An arginine on a helix of the target, peptide deformylase from Atribacterota, places a positive charge beside an exposed patch of proline, threonine, leucine and valine.

Target sequence: MADLNIEIYGSQVLRQKAEPVQNIDAKVKKIIQDMYDTLHEKSGLGLAANQVGILRRLVVLNNPNINEDMALINPEWKEVDTEKETGEEGCLSVPGIYSKVNRFRKIQVTAQDVQGKQLDFLADGLLARIVQHEVDHLNGILFIDRLSPTRRLVLASKLSRINSNGDNG

Starting binder: GLEDYDIYALLVLRDDEGETPPFVLGFDSEEEALRTREIAERIFGDDIVEFEIADDLEDFAGVDVDPFANAALLELLARAQ

That arginine is R151, and the patch is P149, T150, L153 and V154. The 81-residue minibinder meets the arginine with a loop and the patch mainly with two strands and two helices. Every structure and binding verdict here is computed; none is measured. Each candidate is made from the incumbent, the best design so far, and compared with it.

Binder L13, on the first strand, and loop residue D15 both rest on target T150, and D15 forms a salt bridge with R151. Say we introduce L13V/D15S: gain, loss, or no real change in binding?

Result: A predicted loss. No reliable bound arrangement emerges. Shortening the leucine and removing the charge could each contribute.

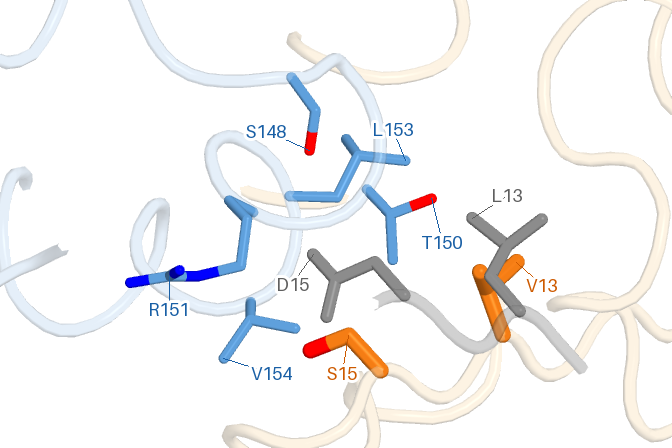
L13V/D15S near target T150 and R151, with old side chains gray, new ones orange and target residues blue. Here and below, any dashes link polar atoms that lie close in one sampled model; the text goes by what most predictions agree on, which may be fewer bonds.

Binder loop residue E17 hydrogen-bonds to target S99, touches K100 and pairs with the charge of R151. Does the design bind better with E17Y?

Result: Yes, better in the prediction, and E17Y is carried forward. Tyrosine lies against K100 and R151 and hydrogen-bonds to the K100 backbone, which apparently outweighs the lost salt bridge.

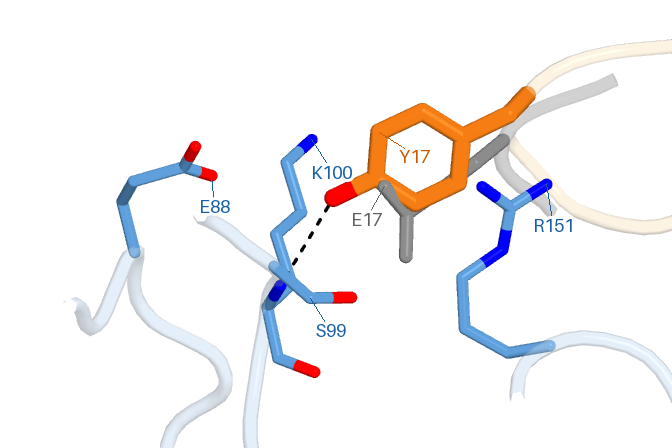
E17Y beside target S99, K100 and R151.

Binder Y17 holds that backbone bond, while L73, on the second helix, contacts target L153. How does Y17E/L73A fare against the incumbent?

Result: It is predicted to fare far worse, with no dependable placement on the target. The pair probably weakens two separate parts of the interface at once.

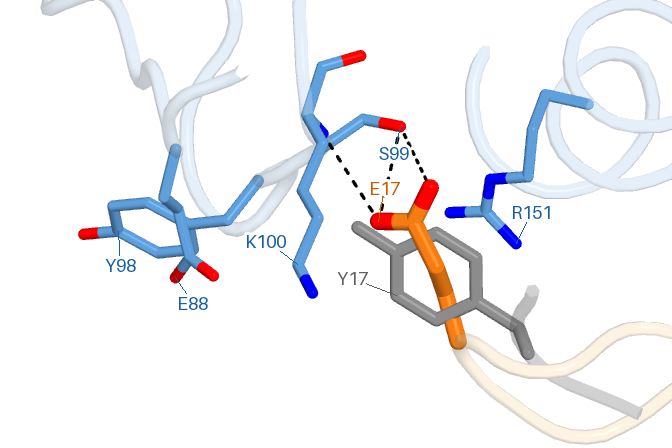
Y17E beside target S99, K100 and R151.

On the binder's second helix, F68 lies against target S157 and S160, while A72 only grazes L153 and A156. Tighter or looser binding after F68V/A72Y?

Result: Tighter, as modelled, and both substitutions join the incumbent. V68 sits against A156 and S157, and Y72 spreads over R152, L153 and A156. The new ring plausibly fills space that alanine leaves empty, though the credit cannot be divided.

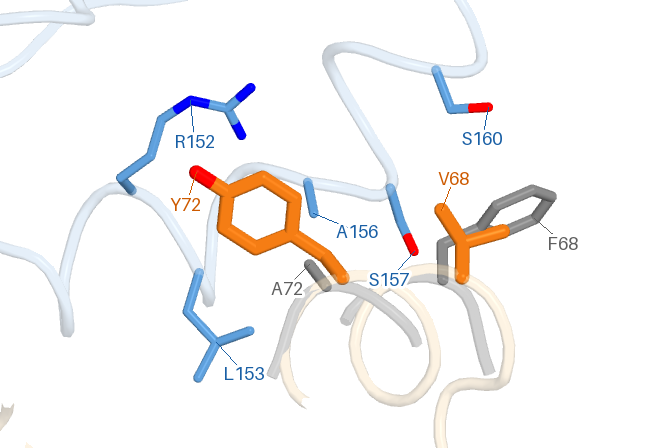
F68V/A72Y against target R152, L153, A156 and S157.

Binder Y17 now hydrogen-bonds to both target S99 and the K100 backbone; A69, on the second helix, skims L153, A156 and S157. How does Y17E/A69R affect this binder?

Result: It probably underperforms the incumbent, by the prediction. E17 regains its salt bridge with R151 and R69 reaches L153 and V154, but these seem not to repay the tyrosine's lost hydrogen bonds.

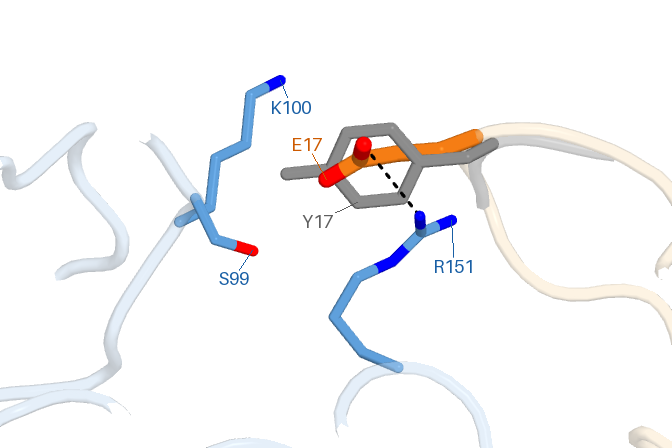
Y17E with target S99, K100 and R151.

Binder loop residue D66 hydrogen-bonds to target S157, which A69 touches lightly. Would D66S/A69T bind better or worse than the incumbent?

Result: Far worse, in the prediction, with no convincing complex. Serine may fail to keep the bond, or branched threonine may fit the helix poorly.

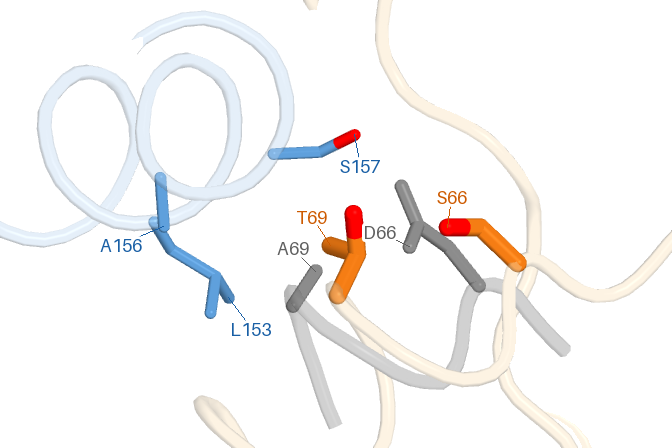
D66S/A69T near target L153, A156 and S157.

With V68 and Y72 in place, binder Y17 bonds to target S99 and K100, and L73 still meets L153. Say we make Y17E/L73A on this background: gain, loss, or no real change?

Result: A computed loss, milder than before. E17 pairs with R151 but lacks the tyrosine's hydrogen bonds, and A73 still reaches L153. The remodelled second helix may cushion the damage.

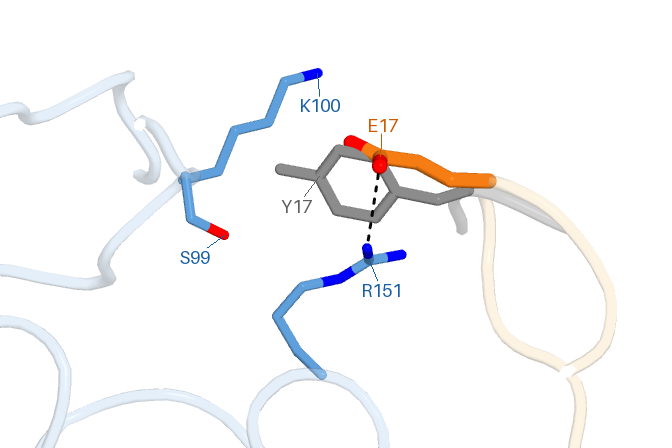
Y17E facing target S99, K100 and R151.

Binder D15 touches target T150 and bridges to R151. Does the design bind better with D15E?

Result: No, it is expected to bind worse. Glutamate keeps both interactions and adds V154, so the contacts do not explain the drop. Its longer, more flexible side chain may cost more to hold still.

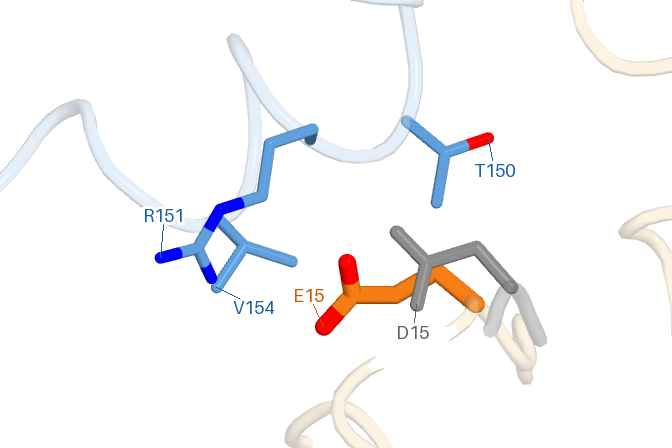
D15E beside target T150, R151 and V154.

Neither P22, on the binder's second strand, nor L76, on its second helix, touches the target consistently. How does P22S/L76M fare?

Result: It fares better in the prediction and becomes the incumbent. S22 stays out of contact, while M76 settles on target P149 and L153. The binder loop also adjusts: D15 adds packing against R151 and V154, Y17 leans on S99, and T20 leaves V154. Flexible, nonpolar methionine plausibly suits the patch, though S22 may contribute indirectly.

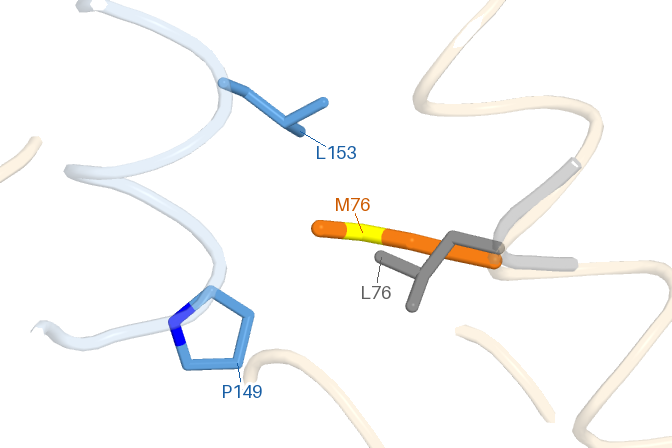
L76M against target P149 and L153.

Binder L13 rests on target T150, and A69 brushes L153 and A156. Tighter or looser after L13K/A69G?

Result: Much looser, as predicted, and the binder cannot be placed with confidence. Lysine may bring a charge into a packed spot, while glycine tends to destabilize helices.

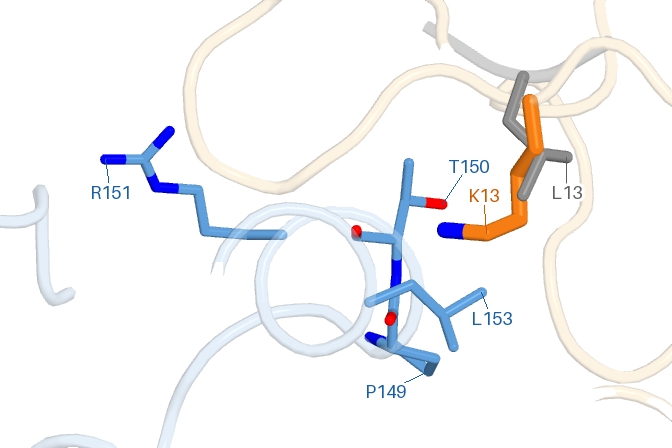
L13K, with the variant laid onto the earlier design's pose, near target P149, T150 and R151.

Binder Y17 lies against target S99, K100 and R151 and keeps its backbone bond; V68 contacts A156 and S157. What does Y17L/V68Q do to this binder?

Result: It is predicted to underperform the incumbent by a wide margin. L17 scarcely reaches R151, and Q68 moves to S160. Binder E19 gains a salt bridge with R151, apparently too little to replace what both positions give up.

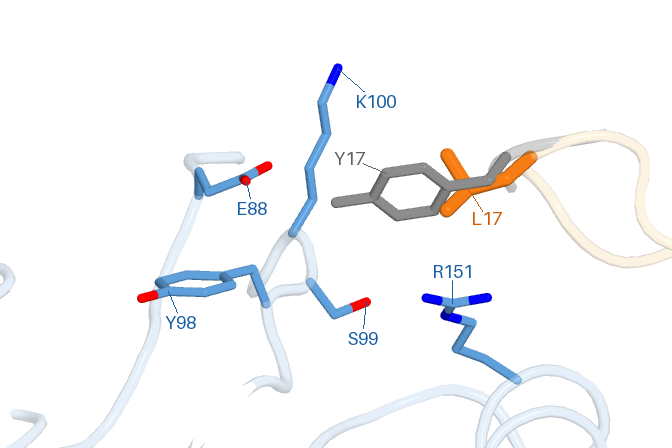
Y17L near target S99, K100 and R151.

Binder D15 nestles among target T150, R151 and V154, pairing with the arginine's charge. Would D15T bind better or worse than the incumbent?

Result: Worse, as modelled. Neutral threonine loses the salt bridge and merely grazes T150 and V154. Binder E19 leaves V154 and pairs with R151, and Y17 loses S99, suggesting that aspartate helps position the whole loop.

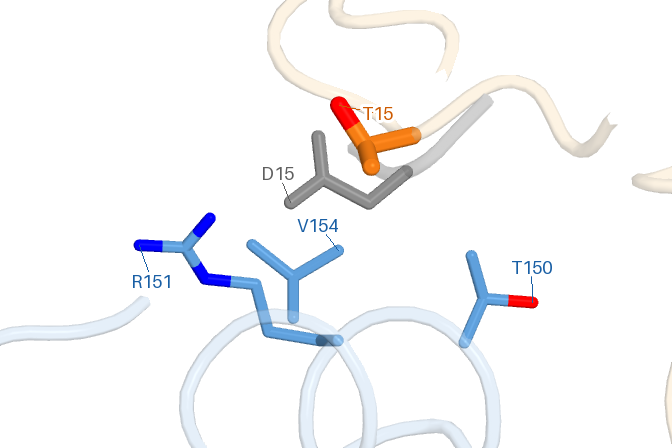
D15T beside target T150, R151 and V154.

Binder D15 holds its salt bridge with target R151, while A69 makes only glancing contact with L153 and A156. Say we build D15Y/A69F: gain, loss, or no real change?

Result: A large predicted loss. Y15 touches R151 and V154, F69 meets S157, and binder D16 takes over the salt bridge. Y17, however, loses S99 and K100, backbone bond included, so the added bulk may displace the loop.

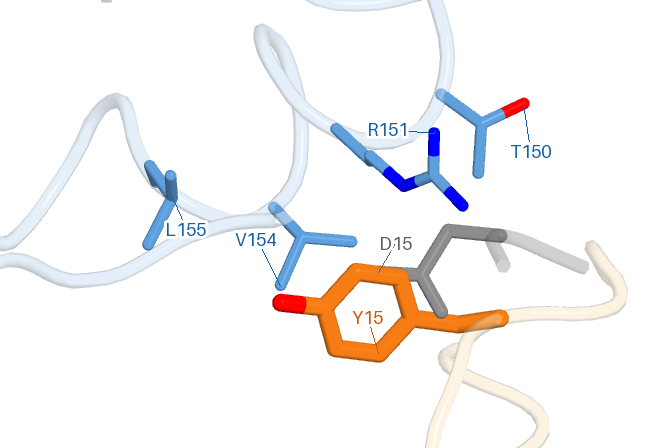
D15Y near target T150, R151 and V154.

F44, on the binder's first helix, covers target P149, T150 and L153, and Y72 lies on R152 and L153. Does the design bind better with F44E/Y72F?

Result: No, far worse by the prediction, which yields no trustworthy complex. A charge against this largely nonpolar patch is the likelier cause, but the lost hydroxyl at 72 is not tested alone.

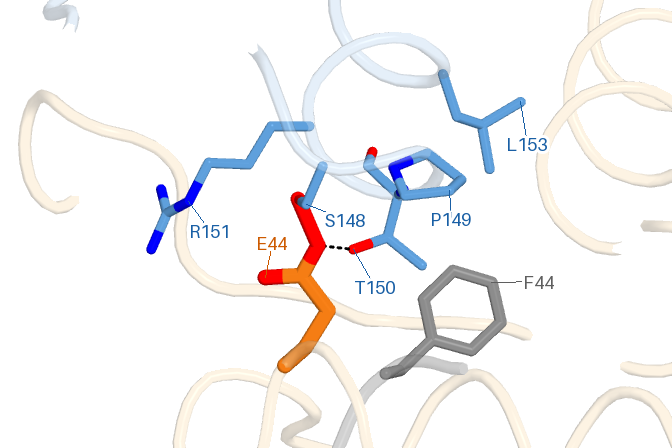
F44E near target P149, T150 and L153.

Binder Y17 contacts target S99, K100 and R151 and hydrogen-bonds to the K100 backbone. How does Y17F fare against the incumbent?

Result: It fares far worse, as computed. Phenylalanine touches the same residues but makes no hydrogen bond. Since only the hydroxyl is removed, that bond probably accounts for much of the tyrosine's value.

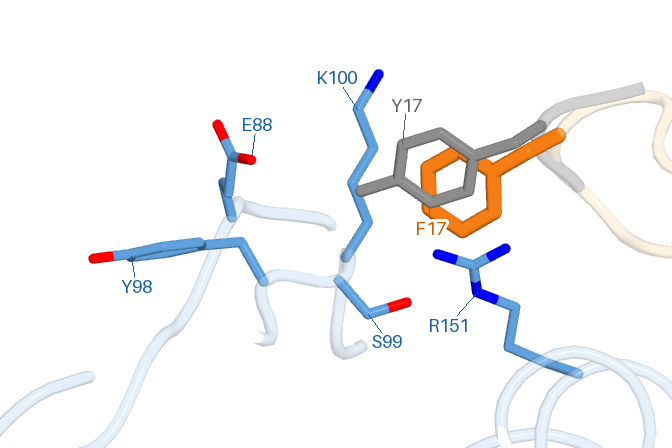
Y17F beside target S99, K100 and R151.

Binder Y17 bonds to the target's K100 backbone, and M76 rests on P149 and L153. Tighter or looser after Y17R/M76V?

Result: Looser, in the prediction. R17 finds a salt bridge with target E88 and a hydrogen bond to the Y98 backbone, and binder E19 pairs with R151. Yet R17 sits close to the like charge of R151, and V76 loses steady contact. Either drawback could outweigh the gains.

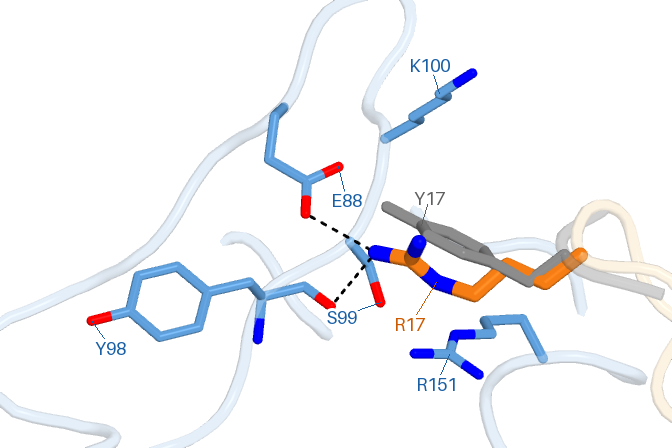
Y17R among target E88, Y98 and R151.

Binder loop residue R14 only brushes target T150, while F44 presses on P149, T150 and L153. How does R14A/F44Q affect this binder?

Result: It is expected to underperform the incumbent. A14 remains as marginal as the arginine, while Q44 only skims the patch. Lost aromatic packing is the more plausible explanation.

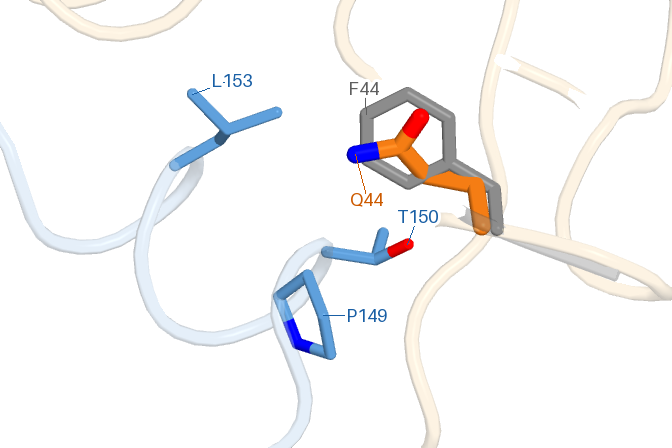
F44Q against target P149, T150 and L153.

Binder D15 pairs with target R151, and D66 hydrogen-bonds to S157. Would D15S/D66L bind better or worse than the incumbent?

Result: Far worse, as predicted, with no reliable binding mode. Removing polar anchors at both ends of this stretch of target helix may be responsible.

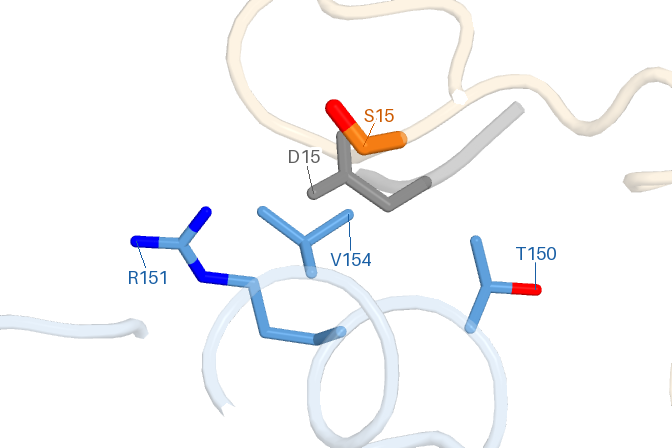
D15S near target T150, R151 and V154.

The best design carries E17Y/P22S/F68V/A72Y/L76M and is predicted to bind far better than the start, with a confidently modelled interface.

Final binder: GLEDYDIYALLVLRDDYGETPSFVLGFDSEEEALRTREIAERIFGDDIVEFEIADDLEDFAGVDVDPVANAYLLEMLARAQ

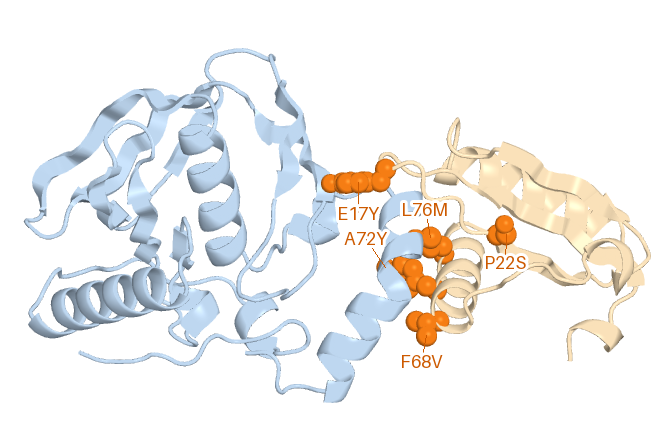
The final complex, with the target pale blue, the binder pale orange and side chains that differ from the start as orange spheres.

The predictions favor a binder that covers target P149, T150 and L153 with nonpolar and aromatic side chains: L13, F23, I43, F44, Y72, L73 and M76. Along the second helix, they favor compact V68 paired with large Y72, and nonpolar reach at 76, seen only alongside S22.

Around that core they favor precise polar contacts: a tyrosine at binder position 17 bonding to the target's K100 backbone, and a short, negative aspartate at 15 for R151. Binder D47 and D66 keep hydrogen bonds to target T150 and S157.

They disfavor removing the hydroxyl at binder position 17, and lengthening or neutralizing D15. On the less certain evidence of paired substitutions, they also argue against polar residues at 44, shortening L73, and replacing L13, D66 or the small A69.